Binding an arginine-rich surface on an NlpC/P60 protein

Arginines, histidines and tryptophans crowd this site on an NlpC/P60 domain-containing protein from Alphaproteobacteria. A binder must accommodate positive charges and cover broad rings without leaving their polar groups stranded away from water.

Target sequence: MRREIVKRARAWLGTPYLAGASQRGVATDCAGLIEGLARELNLACPSRSCLSGGLLEAVQSVLLAGEHPFAGDVILLAQTPGGEPVHAGLMVSPDRFIHAHWTAGVVENRYGRWFQARTCGVFIWPETPQSTTPVLQEI

Starting minibinder: DEIIEILSEDFKKMTPLELFKLANDLDEINVKFKKEGVDKKITDKIEKIIFHIHDNFLPLSPQ

Predicted starting complex, target first:
């Protein structure tokens, strides 16, 4: 499952940014990338219509909280360390992630110290924990 | 750092995609330098350039 999430996320690379959009290869925003992946893979989907609570609350309502980002996990990012979440991305390896940036479109970046310091939370698709890792048995 | 001020004029002329690639490449170079034991003064300067690019040219959302 995690490998399929990563492969699908890479198919979105180069999609132009448009607020409110979620169409692979045509247009997306940061939330639209996450929604689009969930839709294409039949995963639990965070709803934008919960905007009154913000991005964090929408993601928390559907995904499971994690501590360390693994491939396939969703991360939420703030503009400043300790700030409110304003952005989302998808981990494709322990040190790289994909996100829809408002000026660059969908890109893959190294998950370096700037992004790590601004990570507000790590979130796990409910569909992934049972198939590949004993960590959920111990936690 | 004076090198950041010199480079800032060049950064203004670059596209967002080019700036993301530059910041990513610098980050990967710095990982390699740290494993090779390169002087921390050098790797700290490179990291300041990476942070400057993200802080000033690539905000995560429209403000």
């Amino acid at each position: 499952m995690r490998r399929e999430i990563v492969k699908r996320a890479r198919a979105w690379l180069g999609t132009p940014y448009l607020a409110g959009a979620s169409q692979r290869g045509v247009a997306t925003d940061c939330a639209g990338l996450i929604e689009g992946l969930a839709r294409e893979l039949n995963l639990a989907c965070p709803s934008r219509s919960c905007l009154s609570g913000g991005l964090l609350e929408a993601v928390q309502s559907v995904l499971l909280a994690g501590e360390h980002p693994f491939a396939g996990d969703v991360i939420l990012l703030a503009q400043t360390p300790g700030g409110e979440p304003v952005h989302a991305g998808l981990m494709v390896s322990p040190d790289r992630f994909i996100h829809a940036h408002w000026t660059a479109g969908v890109v893959e970046n190294r998950y370096g110290r700037w992004f790590q310091a601004r990570t507000c939370g790590v979130f796990i698709w409910p569909e992934t924990p049972q198939s590949t890792t004993p960590v959920l048995q111990e936690i | 750092d004076e090198i950041i001020e010199i480079l800032s004029e060049d950064f203004k002329k670059m596209t967002p995609l080019e700036l993301f690639k530059l910041a990513n490449d610098l980050d990967e170079i710095n990982v390699k330098f740290k494993k090779e034991g390169v002087d921390k003064k050098i790797t700290d300067k490179i990291e300041k350039i990476i942070f400057h690019i993200h802080d000033n040219f690539l905000p995560l959302s429209p403000q």

The structures and the effects on binding described here are all computed predictions, not measurements. The binder has 63 residues and meets the target through its second helix, third helix and tail loop. Below, residues numbered up to 63 are the binder's, and all higher numbers are the target's. Each design is made from, and compared with, the current lead, initially the starting sequence.

1. Q: What do F20Y and E47M do? On helix 2, F20 rests against the target's H99, H101, A104 and N109; on helix 3, E47 forms a salt bridge with R113. A: Predicted binding is essentially unchanged, and neither mutation is kept. Y20 hydrogen-bonds to H99 and N109, while M47 touches R113 without pairing charges. The new bonds may be offset by losing that bridge and hydrogen bonds from N24 and P59.

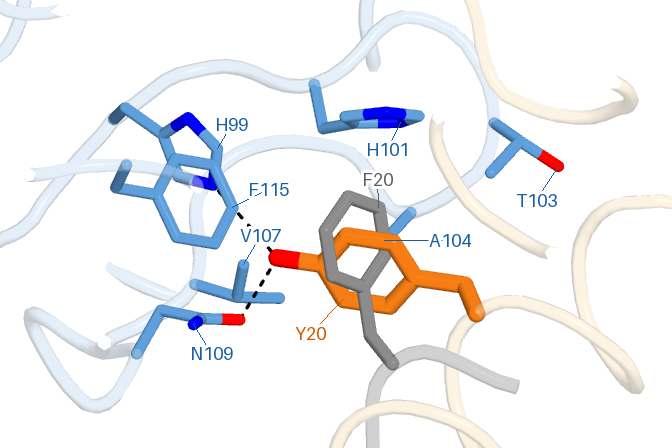
F20Y near H99, H101 and N109, with the old side chain gray, the new one orange and target residues blue. These views use one predicted model apiece and draw its polar contacts as dashes; the text goes by what most predictions agree on, which may be fewer bonds.

2. Q: How do P16K, L17I, N24D and S61P fare? P16 lies against T103 and A104, L17 grazes A104 and V107, N24 hydrogen-bonds to the R110 backbone, and the tail's S61 meets V86. A: They are predicted to weaken binding. D24 adds a hydrogen bond to N109 and P61 shifts to H87 and W102, but K16 hardly reaches T103. Poorer packing at position 16 may contribute.

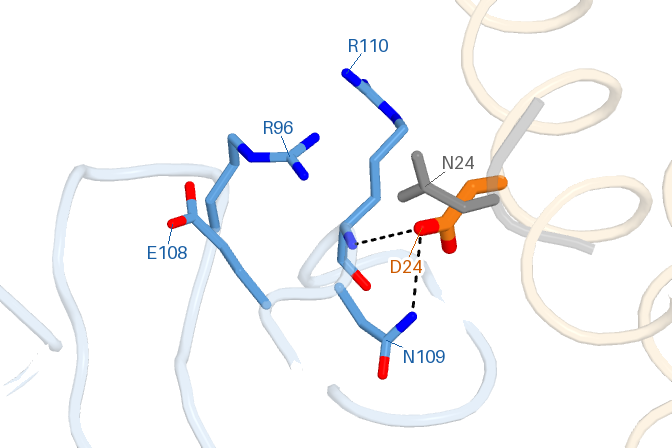
N24D beside target residues R96, N109 and R110.

3. Q: What about L17M and S61M, where leucine skims A104 and V107 and serine touches V86? A: The complex is predicted to be about as stable as before, so the current lead stands. M17 only brushes A104, and M61 still meets V86. The longer side chains apparently find little extra to grip.

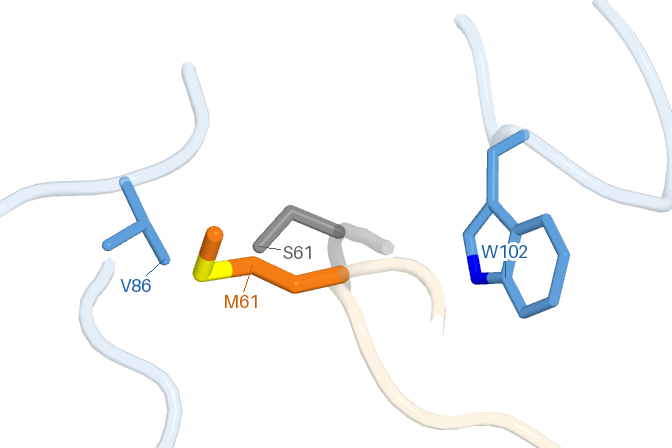
S61M with target residues V86 and W102.

4. Q: What follows from F20N, N24E, K34D and H54M? F20 covers the patch around H99 and H101, N24 bonds to the R110 backbone, K34 sits near the similarly charged R113, and H54 lies against W114 and F115. A: The set is predicted to impair binding. N20 trades its packing for a hydrogen bond to N109, E24 takes over R96 from E28, D34 has no lasting contact, and M54 retains both aromatic neighbors. The new polar contacts may not repay the cost of shedding water.

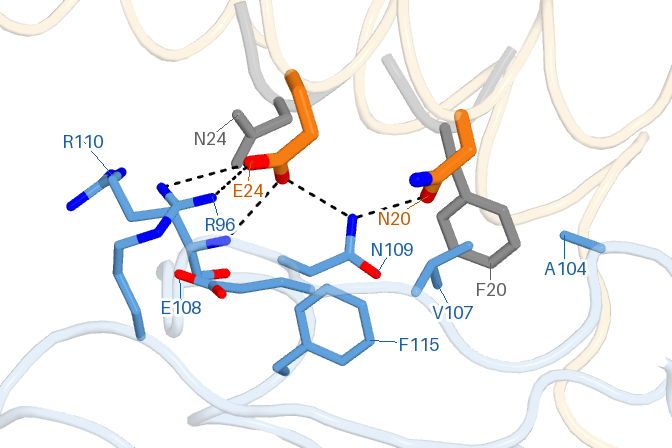
N24E and F20N near target residues R96, N109 and R110.

5. Q: What is the effect of D55V with L58Y? D55, on helix 3, hydrogen-bonds to W114 and pairs with R118; the tail's L58 holds H101 through packing and a backbone hydrogen bond. A: The pair is predicted to destabilize the complex greatly. The binder cannot be placed reliably, leaving new contacts unknown. Valine's lack of a carboxylate or tyrosine's bulk could be responsible.

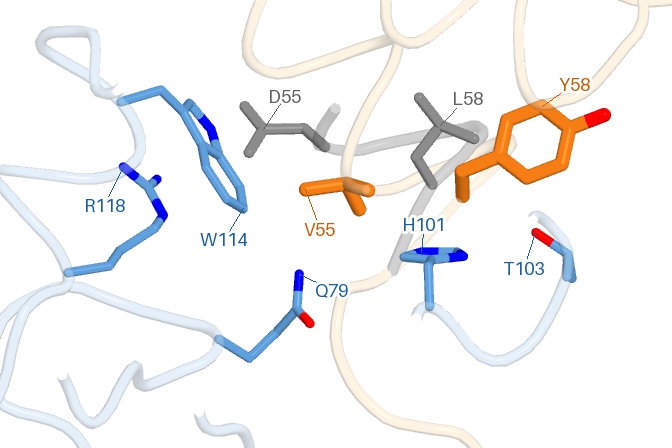
L58Y and D55V with target residues H101, W114 and R118.

6. Q: How does D55A combine with L60E? D55 engages W114 and R118, while L60 nestles against H87 and W114 and makes a backbone hydrogen bond with Q79. A: Binding is predicted to weaken sharply, and no dependable arrangement emerges. Alanine cannot replace aspartate's polar bonds, and glutamate may bring charge where a nonpolar side chain fits better.

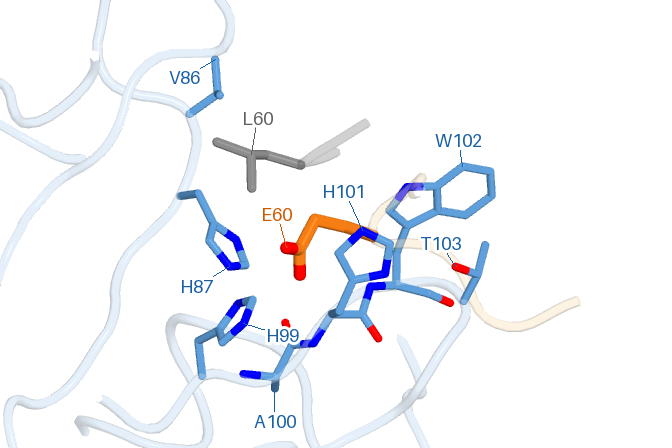
L60E, overlaid on the earlier design's pose, near target residues V86, H87 and H101.

7. Q: What happens with E28H, K34M, F51M and L58F? E28 pairs with R96, K34 is near R113, F51 presses on R113 and W114, and L58 contacts H101. A: These mutations are predicted to impair binding severely. The binding geometry is too uncertain to read, though removing a flat ring from arginine and tryptophan, or crowding position 58, is plausibly costly.

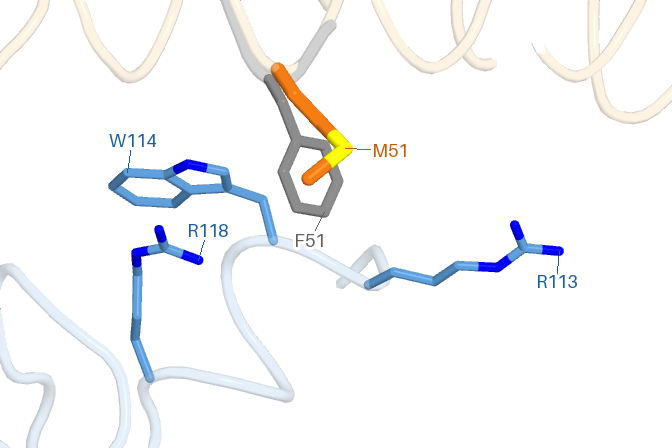
F51M beside target residues R113, W114 and R118.

8. Q: What do F20T and V31T do on helix 2? F20 spans H99, H101, A104 and N109, whereas V31 scarcely reaches R110. A: They are predicted to improve binding, and this design becomes the current lead. T20 settles against V107, and T31 hydrogen-bonds to R110. A hydroxyl on a valine-sized side chain probably suits that arginine, though either mutation could drive the gain. It comes despite losing the F20 ring and the bridge from E28 to R96.

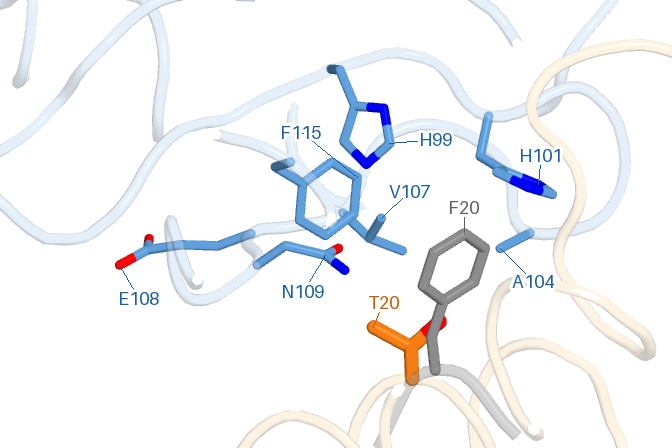
F20T among target residues H99, H101, V107 and N109.

9. Q: How do P16H, E47D, S61F and P62M fare? P16 meets T103 and A104, E47 pairs with R113, S61 now has a backbone hydrogen bond with Q79, and P62 rests on W102. A: They are predicted to destabilize the complex markedly. Yet H16 adds a hydrogen bond to T103, D47 keeps the salt bridge, F61 lies against Q79 and V86, and M62 stays on W102. These contacts do not explain so large a loss.

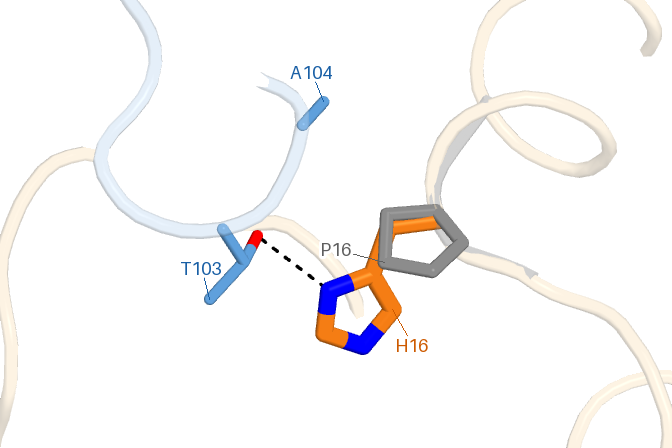
P16H with target residues T103 and A104.

10. Q: What about P16W and D55H, replacing the proline against T103 and A104 and the aspartate bonded to W114 and R118? A: Much weaker binding is predicted, with no trustworthy placement of the binder. Tryptophan may be too large here, and histidine offers R118 no negative charge.

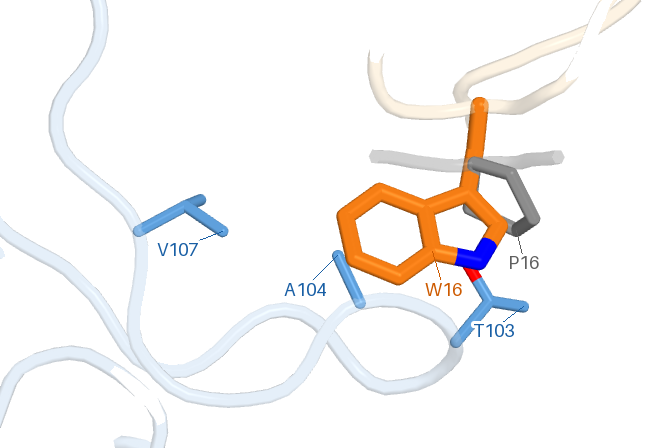
P16W near target residues T103, A104 and V107.

11. Q: What comes of K34R and K40P? K34 lies close to R113, and K40, on helix 3, has no consistent target partner. A: The pair is predicted to stabilize the complex, and both join the current lead. R34 now packs against R113, while P40 stays out of contact. Arginines can stack their flat ends despite like charges, which may help, but proline could also act indirectly through the helix's shape.

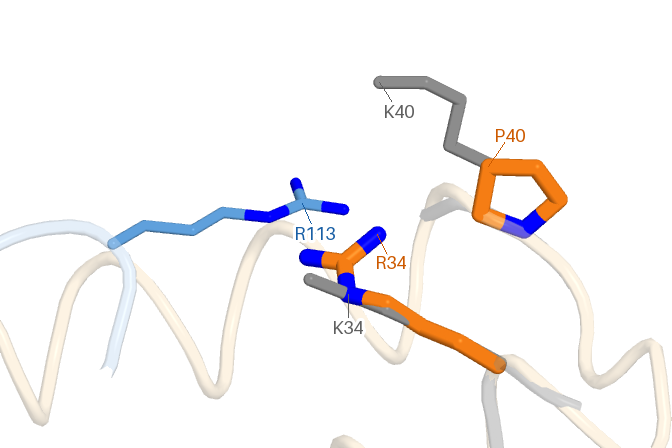
K34R and K40P, shown with target residue R113.

12. Q: What do D10Y, P16A, D44N and S61T change? D10 on helix 1 and D44 on helix 3 lack stable target contacts; P16 touches T103 and A104, and S61 now only skims Q79, V86 and W102. A: Together they are predicted to strengthen binding, and all four enter the current lead. A16 keeps proline's partners, T61 rests on V86, and Y10 and N44 remain off the interface. Threonine's extra methyl may seat the tail better, although its effect is not isolated.

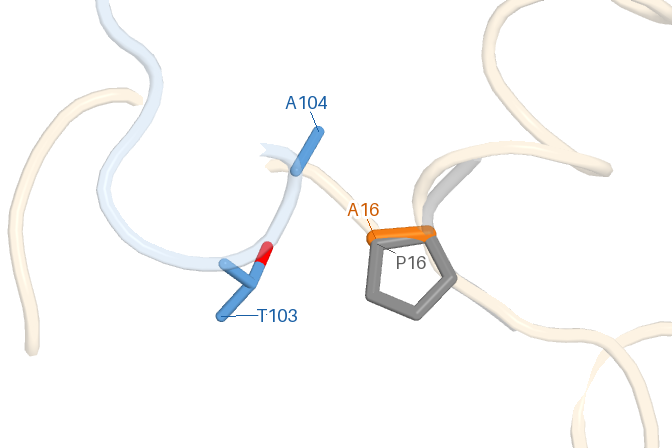
P16A beside target residues T103 and A104.

13. Q: How does D55Y combine with P59I? D55 bonds to W114 and R118, and P59 makes backbone hydrogen bonds with H101 and W102. A: The combination is predicted to impair binding greatly. I59 preserves those backbone bonds, but Y55 merely leans on W114. E47 also loses its bridge to R113, and L60 leaves W114. Removing the aspartate may unsettle this whole patch.

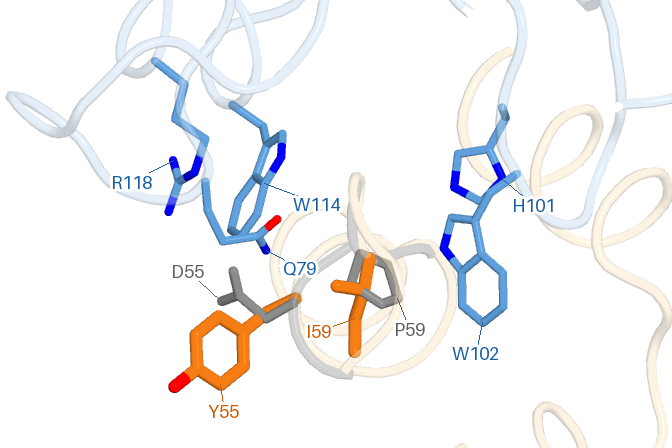
P59I and D55Y with target residues H101, W102, W114 and R118.

14. Q: What follows from E47D and L58F, which shorten the acid paired with R113 and enlarge the residue against H101? A: They are predicted to weaken binding substantially. D47 retains the salt bridge, and F58 touches H101 and A104 but loses the backbone hydrogen bond to H101. The ring may displace the tail, and the shorter acid may pair less comfortably.

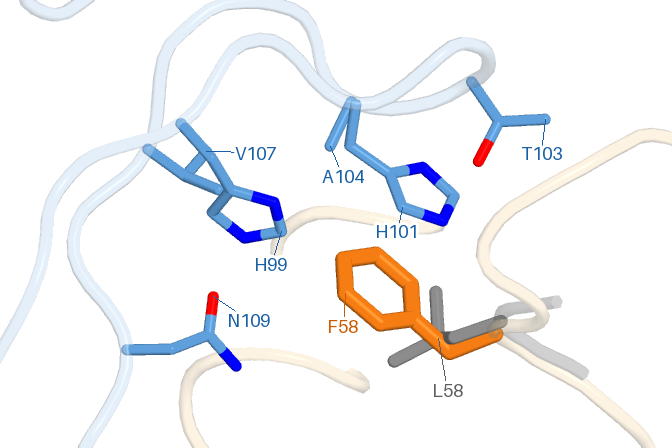
L58F near target residues H99, H101 and A104.

15. Q: What do R34E and F57Y do? R34 lies against R113, while F57, on helix 3, has no regular target contact. A: Predicted binding holds roughly level, and the current lead stays. E34 forms a salt bridge with R113, and Y57 gains no partner. Charge pairing may simply substitute for arginine's packing.

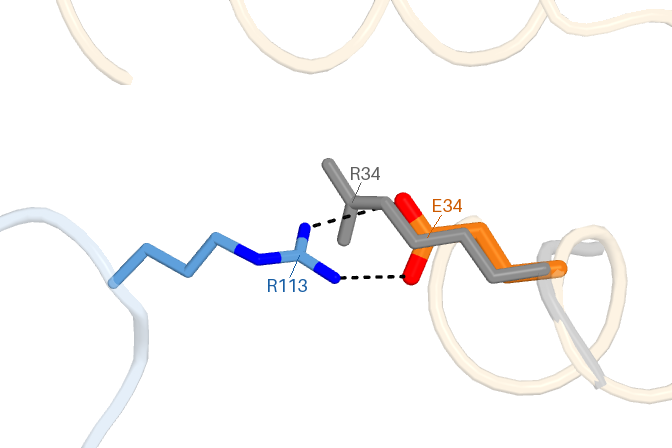
R34E beside target residue R113.

16. Q: How do T31Y, R34P, F51V and D55L fare? T31 hydrogen-bonds to R110, R34 meets R113, F51 covers R113 and W114, and D55 engages W114 and R118. A: They are predicted to destabilize the complex severely. Y31 touches R110 without the hydrogen bond, P34 and V51 lose R113, and L55 only grazes its neighbors. E28 replaces D27 as the charge partner of R110. Lost polar bonds and thinner packing probably both contribute, and proline may distort helix 2.

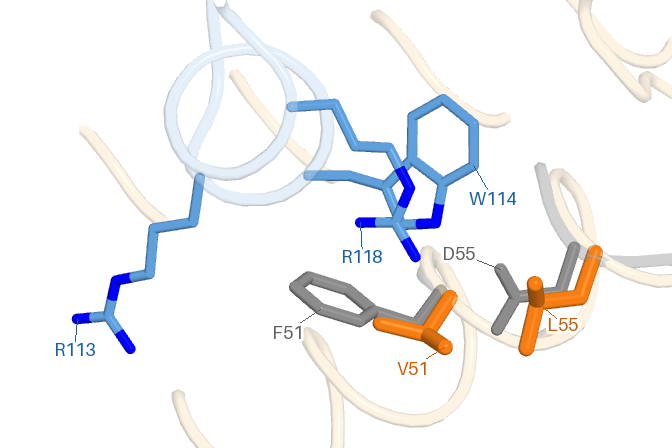
F51V and D55L with target residues R113, W114 and R118.

The best overall is design 12, which carries D10Y, P16A, F20T, V31T, K34R, K40P, D44N and S61T and is predicted to bind far better than the start.

Its sequence: DEIIEILSEYFKKMTALELTKLANDLDEINTKFRKEGVDPKITNKIEKIIFHIHDNFLPLTPQ

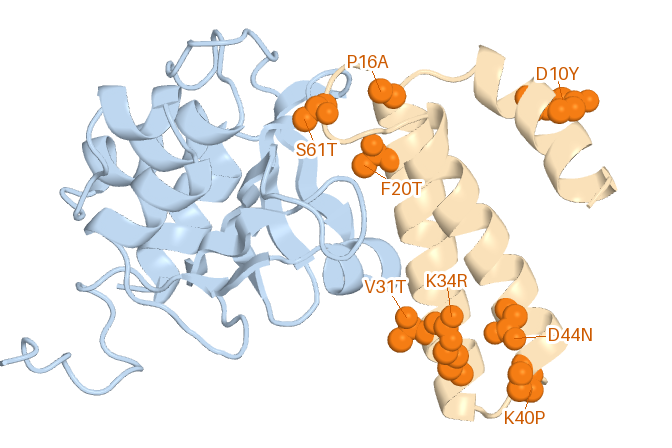
The final complex, with the target pale blue, the binder pale orange and side chains that differ from the start as orange spheres.

For this target, the predictions favor polar partners for the arginines: D27 and T31 for R110, E47 for R113, and D55 for R118. They also favor rings at binder positions 51 and 54 against W114 and its neighbors, and leucines at 58 and 60 in a tail that makes backbone hydrogen bonds with Q79, H101 and W102. Compact residues suit positions 16, 20 and 61, facing T103 and A104, V107, and V86 respectively. Position 34 appears to accept either arginine or glutamate.

The predictions argue most consistently against replacing D55, since every design that does so fares far worse. Aromatic residues at 58, large ones at 16, aspartate at 47 and loss of the F51 ring also accompany weaker predicted binding. Each was tested alongside other mutations, so these preferences are inferences from recurring patterns.